User: How does a small helical binder grip a site where greasy side chains lie beside charged ones? Burying the first kind is favorable, but burying the second costs energy unless they find partners. The target is a Sel1 repeat family protein from Reyranella soli.

Target sequence: MVPMRMFRTIASGLAIGLTSPAVAQTLEDAAARIRPLAEQGQARWQNMLGTCYESGIGGVSQDYAEALKWFRKAAEQGYGDAFANMADLYAGGHGVPQNYVLAYMYVELASAQHAETQILKMTRAVVLKKVTNAQIVEAKRLAAQCLSANFKGCEKM

Starting minibinder: MTKEERKADAKLRVQKLKQFTADTRDFQYELGPELDPSIALTEEQYKAEMAKLDAKHKAAMEAIDNA

In silico complex, binder last:
């Protein structure tokens, strides 16, 4: 068991503060607990570690470049939720220059991997308002190329 | 960004936090018996965290409306 439990550092926990400190303590060190699994190459945990950096949660400060790095590692394994997160980063210009064609390419890839989550649906709606029909055609062509390349190097095609 | 775009973005940010909270609960389950049960989210704790996220969402909508 990891001795680095937040209990000793969260003096405002349930033993003292009588709020929901156990929930806060459980989530407070999530990045440190996830990192070894992400470093082993597990796409789910790479995606979750990326979310920690994207939002500045789990014990790390917000860092879009680090978030992009971890999301890309998961995306290169075909992990559908990572495609949705890549789409969101490109749509917002977070850690990368804003690019709605690449954002829509990643929406298509997420859908192709059956990642029809609420996050994907919301991201698709935002991106669709920003692309022309010609850009949709180009994004679909790029998605097919990305799939053929086993999800590698897709941002440089 | 327009007010509508800022609201859509705030909704998306909250949805990501909700999904992370749910996945963290599932992650602890998937670690099996090595996981310390004293730090696992109970259903009550999970619902409390989700309520905090709902309150954060409502506050963000009000701030955007008042800007």
């Amino acid at each position: 068991m990891v001795p680095m439990r937040m209990f000793r550092t969260i003096a405002s926990g349930l033993a003292i503060g009588l709020t929901s400190p156990a929930v806060a303590q459980t989530l407070e060190d999530a990045a440190a607990r996830i990192r070894p699994l992400a470093e082993q190459g597990q796409a789910r945990w790479q995606n979750m570690l990326g979310t920690c950096y994207e939002s500045g949660i789990g014990g790390v400060s917000q860092d879009y470049a680090e978030a992009l790095k971890w999301f890309r590692k998961a995306a290169e394994q075909g992990y559908g939720d990572a495609f949705a997160n890549m789409a969101d980063l490109y749509a917002g210009g977070h850690g990368v220059p804003q690019n709605y064609v690449l954002a829509y390419m990643y929406v298509e890839l997420a859908s192709a991997q059956h990642a029809e989550t609420q996050i994907l649906k919301m991201t698709r709606a935002v991106v669709l308002k920003k692309v022309t029909n010609a850009q949709i055609v180009e994004a679909k062509r790029l998605a097919a190329q990305c799939l053929s390349a086993n999800f590698k190097g897709c941002e440089k095609m | 960004m327009t007010k509508e775009e800022r609201k859509a973005d705030a909704k998306l940010r909250v949805q990501k936090l909700k999904q992370f909270t749910a996945d963290t609960r599932d992650f602890q389950y998937e670690l099996g018996p090595e996981l310390d049960p004293s730090i696992a989210l109970t259903e009550e704790q999970y619902k409390a965290e989700m309520a905090k996220l709902d309150a954060k969402h409502k506050a963000a909508m009000e701030a955007i409306d008042n800007a």

Expert: It has to match both kinds of chemistry at once. In the starting design, the binder's first helix makes most of the contacts, mixing nonpolar packing with salt bridges, while a loop and the second helix add a little. All structures and binding effects here are computed, not measured, and may be mistaken. Each mutant is compared with the reference, the best design so far.

User: What does Glu34→Ser do, in the binder's first helix?

Expert: It is predicted to leave binding about the same. Neither side chain holds a steady contact with the target, so the lost charge has no evident partner to miss. The binder shifts and its Phe27 meets target Arg44, without net benefit. The starting design remains the reference.

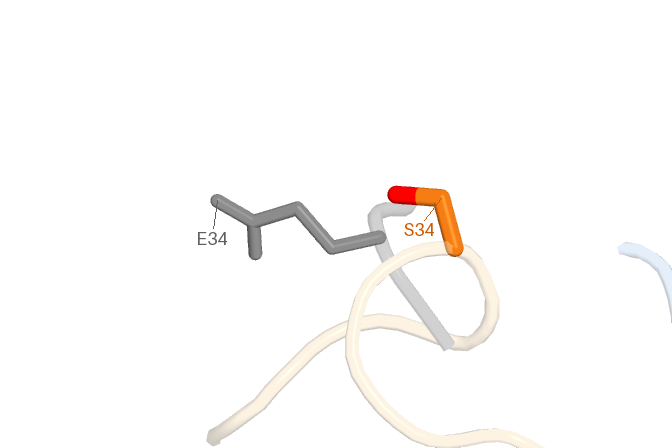
Glu34→Ser, with the old binder laid onto the new pose, shows the old side chain in gray and the new in orange; target residues, blue in the close-ups, are too distant to appear here. In every panel, a dashed line is a polar contact in that particular model; the text follows the consensus of the predictions, so the two can differ.

User: And Phe27→Ala, in the same helix?

Expert: Predicted binding hardly changes. The binder's Phe27 rests against target Trp45, and alanine still reaches that residue in a shifted pose. The aromatic ring therefore seems dispensable in this design, although the reference keeps it.

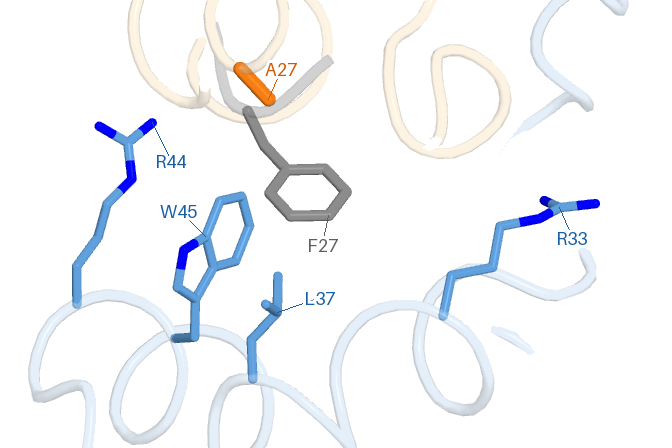
Phe27→Ala is shown with target Arg33, Leu37, Arg44 and Trp45.

User: What about Phe20→Leu?

Expert: This mutation is predicted to impair binding. The binder's Phe20 sits among target Leu27, Ala30, Ile34, Met48, Thr51, Cys52 and Ile57, a largely nonpolar pocket. Leucine keeps only Met48, Thr51 and Ile57, and the binder's Leu17 also loses its hold on Ile57. Leucine is hydrophobic too, so the likely shortfall is size and shape: it cannot span the pocket as the flat ring does. Phe20 stays.

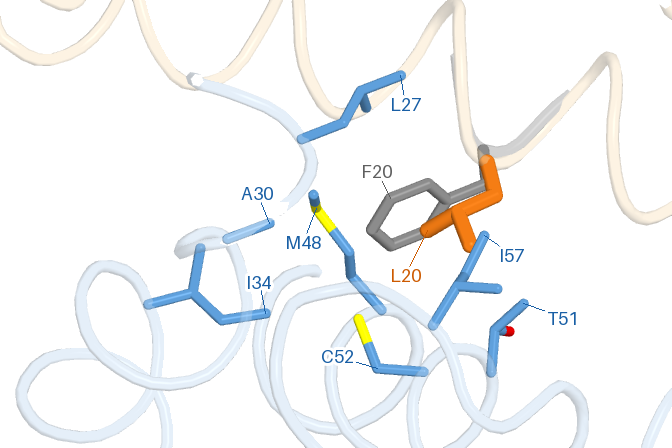
Phe20→Leu is shown with target Leu27, Ala30, Ile34, Met48, Thr51, Cys52 and Ile57.

User: How does Gln28→Glu + Glu49→Asp fare, with a mutation in each helix?

Expert: The pair is predicted to impair binding and is dropped. Binder position 28 has no stable contact either way. Glu49 lies against target Leu27, whereas the shorter aspartate only grazes target Val23 and Thr26. As the binder moves, its Thr24 also leaves Leu27. Poorer coverage of that leucine may be the cost, but the mutations cannot be judged separately.

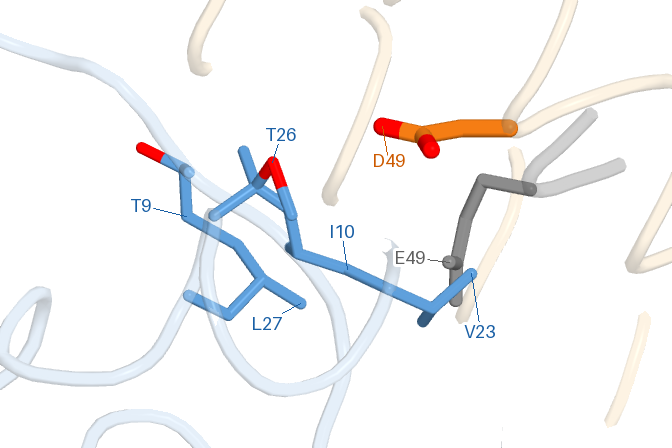
Glu49→Asp is shown with target Thr9, Ile10, Val23, Thr26 and Leu27.

User: What happens with Gln19→Glu + Glu49→Ser?

Expert: Binding is predicted to be impaired, so the reference stands. Binder residue 19 touches target Ile119 before and after, while Ser49 loses the contact with target Leu27 and the pose changes. Both shorter replacements at position 49 fit the idea that glutamate's reach helps here. Each comes with another mutation that adds a negative charge, however, which could also be responsible.

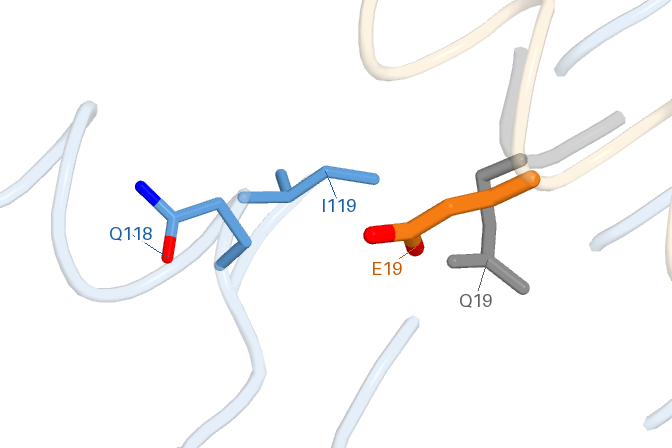
Gln19→Glu is shown with target Gln118 and Ile119.

User: And Lys16→Arg, in the first helix?

Expert: The prediction is that it impairs binding. The binder's Lys16 forms salt bridges with target Glu54 and Asp88, hydrogen-bonds to Asn85 and lies along Ile119. Arginine keeps all of these and adds target Thr51, so the contacts do not explain the result. Perhaps its broad guanidinium group fits this acidic spot less comfortably than lysine's compact ammonium group. Lys16 is retained.

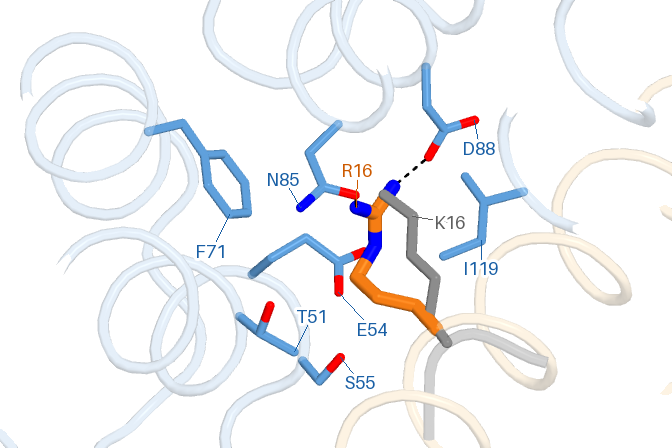
Lys16→Arg is shown with target Thr51, Glu54, Ser55, Phe71, Asn85, Asp88 and Ile119.

User: What does Thr42→Asn do, in the loop?

Expert: No real change in binding is predicted. One small polar residue replaces another, and neither engages the target consistently. The reference keeps Thr42.

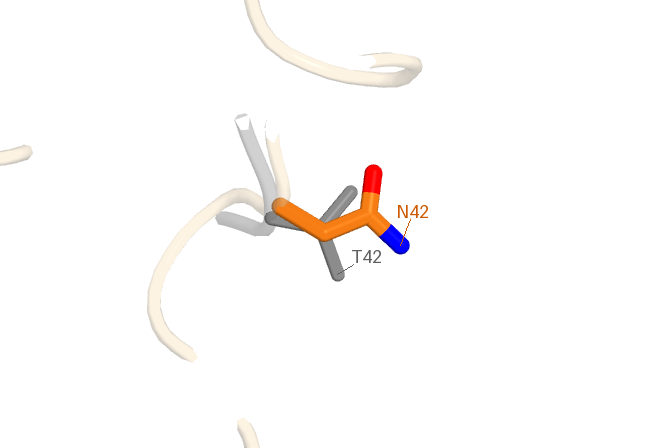
Thr42→Asn is shown with no target residue near enough to draw.

User: How about Glu4→Asp + Thr24→Ser?

Expert: Together they leave predicted binding about level, and neither is adopted. The binder's Glu4 only brushes target Lys129, and aspartate loses even that. Ser24 gives up threonine's packing on target Leu27 and just skims Met48, while the shifted pose brings binder Gln15 onto target Ile119. The lost contacts may be minor, or the new one may offset them.

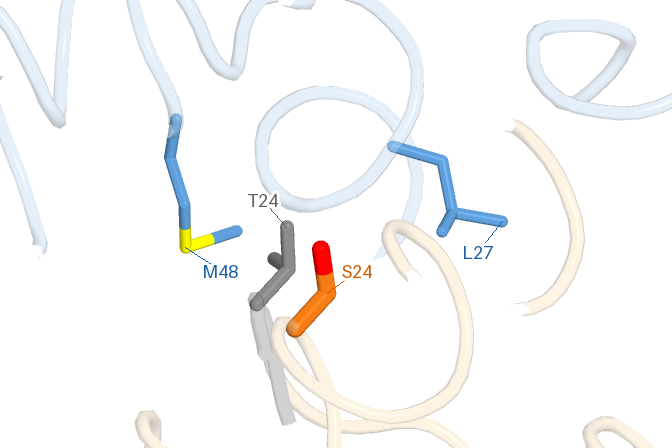
Thr24→Ser is shown with target Leu27 and Met48.

User: What about Ile39→Gln + Gln45→Phe, in the loop and second helix?

Expert: This mutant is predicted to improve binding and becomes the reference. The binder's Gln45 has no steady partner, but phenylalanine settles against target Val23, Ala24 and Leu27. Binder residue 39 meanwhile loses its backbone hydrogen bond to target Thr26. In the new pose, binder Phe27 meets target Arg44, binder Glu30 hydrogen-bonds to target Trp45, and binder Leu31 reaches target Ile34. Covering a nonpolar patch with a ring is a plausible source of the gain, though this pair does not isolate it.

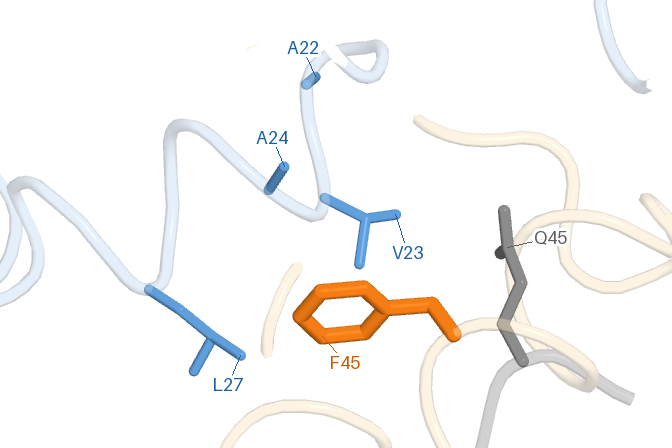
Gln45→Phe is shown with target Ala22, Val23, Ala24 and Leu27.

User: And Leu31→Ile, in the first helix?

Expert: That swap is predicted to impair binding. The binder's Leu31 packs against target Arg33, Ile34 and Trp45; isoleucine keeps them and adds Thr26, so lost contacts are not the explanation. Isoleucine branches closer to the backbone, which may suit the helix or the local fit less well. Leu31 stays.

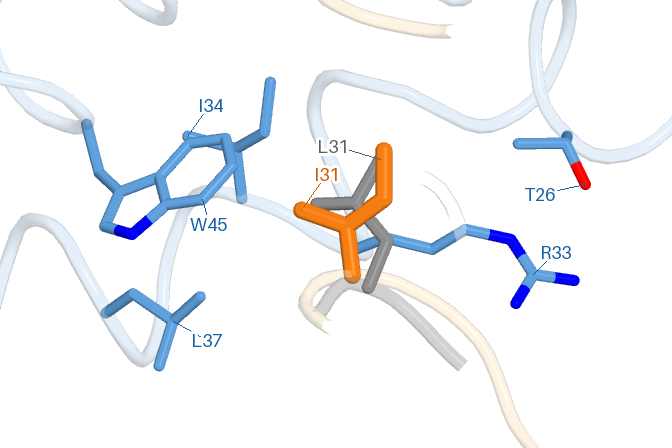
Leu31→Ile is shown with target Thr26, Arg33, Ile34, Leu37 and Trp45.

User: What comes of Gly32→Trp + Pro33→Glu?

Expert: Impaired binding is predicted, and both are discarded. Neither binder position has a lasting target contact before or after. Yet the pose moves: binder Lys11 leaves target Met122, and binder Lys16 no longer packs against target Glu54 and Asp88. Glycine and proline have unusual backbone preferences, so replacing them may reshape the end of the helix and disturb distant contacts. Either mutation could be the cause.

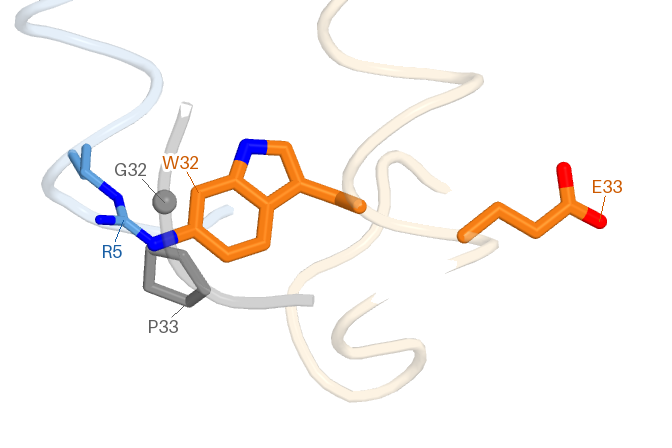
Gly32→Trp + Pro33→Glu is shown near target Arg5, with the old binder laid onto the new pose.

User: How does Leu12→Gln + Leu41→Ala do?

Expert: It is predicted to impair binding, leaving the reference as it is. The binder's Leu12 covers target Ile119 and Met122. Glutamine keeps Met122 and hydrogen-bonds to target Thr123, but loses Ile119. The pose shifts, adding contacts with target Val23, Thr26 and Arg33 elsewhere. A polar amide is probably a poor substitute on this greasy patch. Still, binder residue 41, which has no steady target contact in either form, might matter by supporting the binder's own fold.

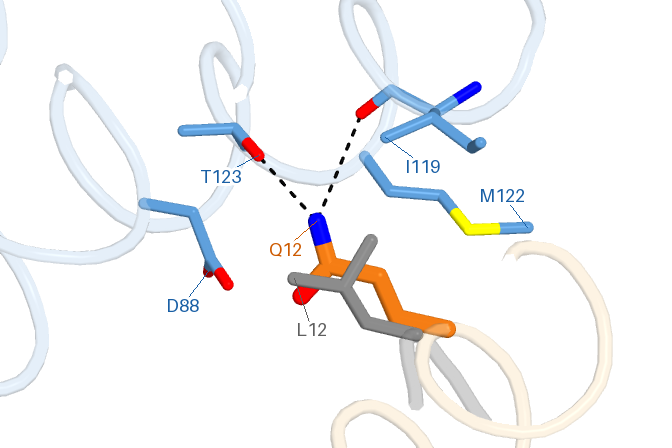
Leu12→Gln is shown with target Asp88, Ile119, Met122 and Thr123.

User: What about Arg25→Leu, in the first helix?

Expert: Here binding is predicted to improve, and the mutant becomes the reference. The binder's Arg25 has no settled partner, whereas leucine packs against target Val23. The binder repositions: its Leu17 trades target Ile57 for Ala11 and Leu14, and its Arg6 reaches target Met1. Binder Lys11 leaves target Met122, and binder Phe20 leaves target Ile34. A nonpolar partner for Val23 likely helps, though the wider rearrangement may contribute.

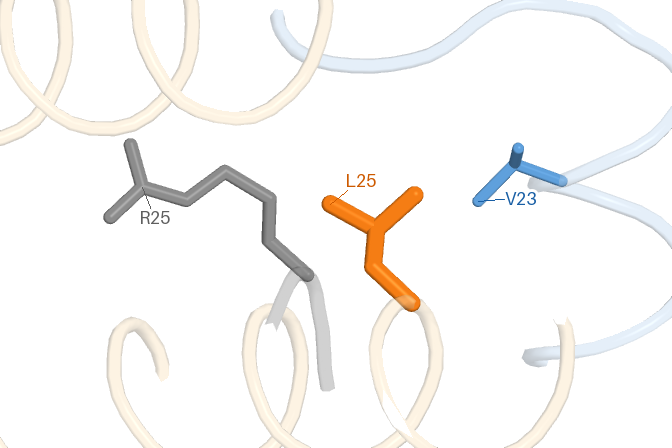
Arg25→Leu is shown with target Val23.

User: And Gln15→Glu?

Expert: The predicted effect on binding is negligible. Both side chains lie against target Gln118, Ile119 and Met122, suggesting that their shared shape matters more than charge. Binder Asp26 gains target Arg44 while binder Arg6 loses target Met1. Gln15 remains in the reference.

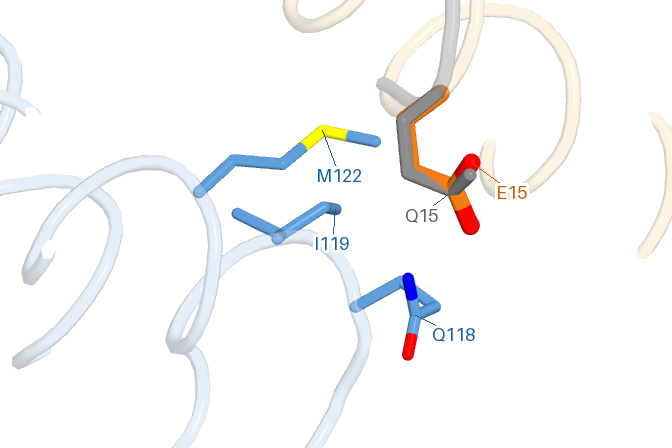
Gln15→Glu is shown with target Gln118, Ile119 and Met122.

User: What does Thr24→Val do?

Expert: It is predicted to make little difference to binding and is not kept. Valine, similar in shape to threonine, retains target Thr26 and Leu27 and adds Met48. Elsewhere, binder Phe20 loses target Ala30, and binder Asp23 loses its salt bridge to target Arg44. Together with the earlier serine mutant, this suggests that position 24 accepts various small side chains.

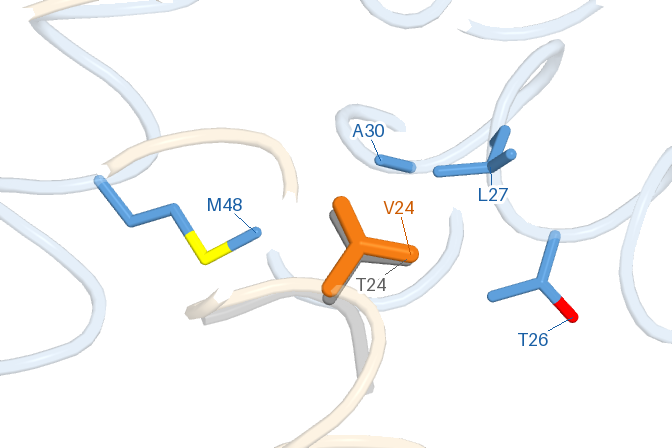
Thr24→Val is shown with target Thr26, Leu27, Ala30 and Met48.

User: How about Arg6→Tyr, near the start of the binder?

Expert: Predicted binding stays much the same. Arginine lies against target Met1, which tyrosine only grazes. A contact with the very end of the target chain is probably worth little. The reference keeps Arg6.

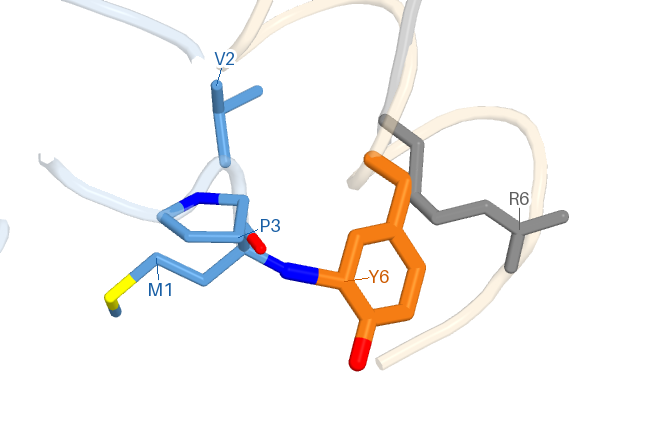
Arg6→Tyr is shown with target Met1, Val2 and Pro3.

User: And Gln39→Ile, in the loop?

Expert: Restoring isoleucine is predicted to improve binding, and it is carried forward. Glutamine makes only glancing contact with target Thr26 and Arg33, while isoleucine packs against Arg33, plausibly along the nonpolar part of its side chain. Binder Asp36 gains a salt bridge to that arginine, and binder Asp26 meets target Arg44, although binder Phe20 loses target Thr51. This also hints that Phe45 drove the earlier paired gain, though the surrounding design has since changed.

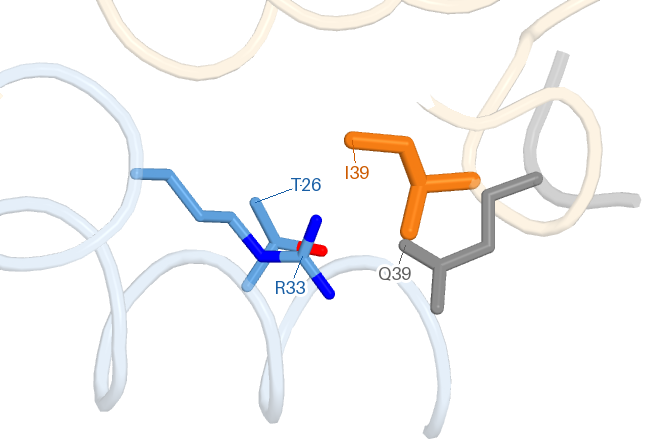
Gln39→Ile is shown with target Thr26 and Arg33.

User: Which design comes out best overall?

Expert: This last mutant, which differs from the start by Arg25→Leu + Gln45→Phe. It is predicted to bind far better than the starting design, and its modelled interface is a confident one.

Final sequence: MTKEERKADAKLRVQKLKQFTADTLDFQYELGPELDPSIALTEEFYKAEMAKLDAKHKAAMEAIDNA

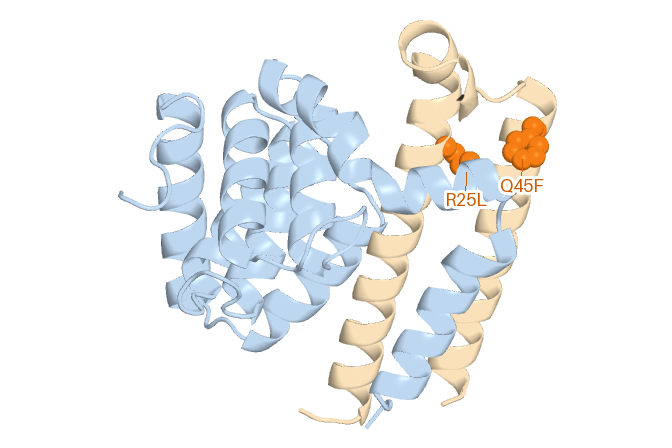
The final complex shows the target in pale blue and the binder in pale orange, with side chains that differ from the start as orange spheres.

User: So what does this target want from a binder?

Expert: The predictions favor a large aromatic ring at binder position 20, filling the pocket around target Leu27, Met48, Cys52 and Ile57. They favor hydrophobic cover for target Val23, supplied by binder Leu25 and probably helped by Phe45. Lysine is preferred to arginine at position 16, facing target Glu54, Asn85 and Asp88. Leucine suits position 31 beside target Trp45, isoleucine suits position 39 against target Arg33, and leucine probably suits position 12 on target Ile119 and Met122.

Salt bridges complete the modelled interface, though their individual worth is untested. Binder Glu5 pairs with target Lys130, binder Arg13 with target Glu54 and Asp88, binder Asp23, Asp26 and Glu30 with target Arg44, and binder Asp36 with target Arg33. Binder positions 6, 15, 24, 27, 34 and 42 tolerate the replacements tried.

The predictions argue against shrinking binder Phe20 and against assuming that a similar side chain with extra contacts will do better, as positions 16 and 31 show. Less firmly, since the evidence comes from paired mutations, they discourage making position 12 polar, shortening Glu49, or replacing Gly32 and Pro33 together.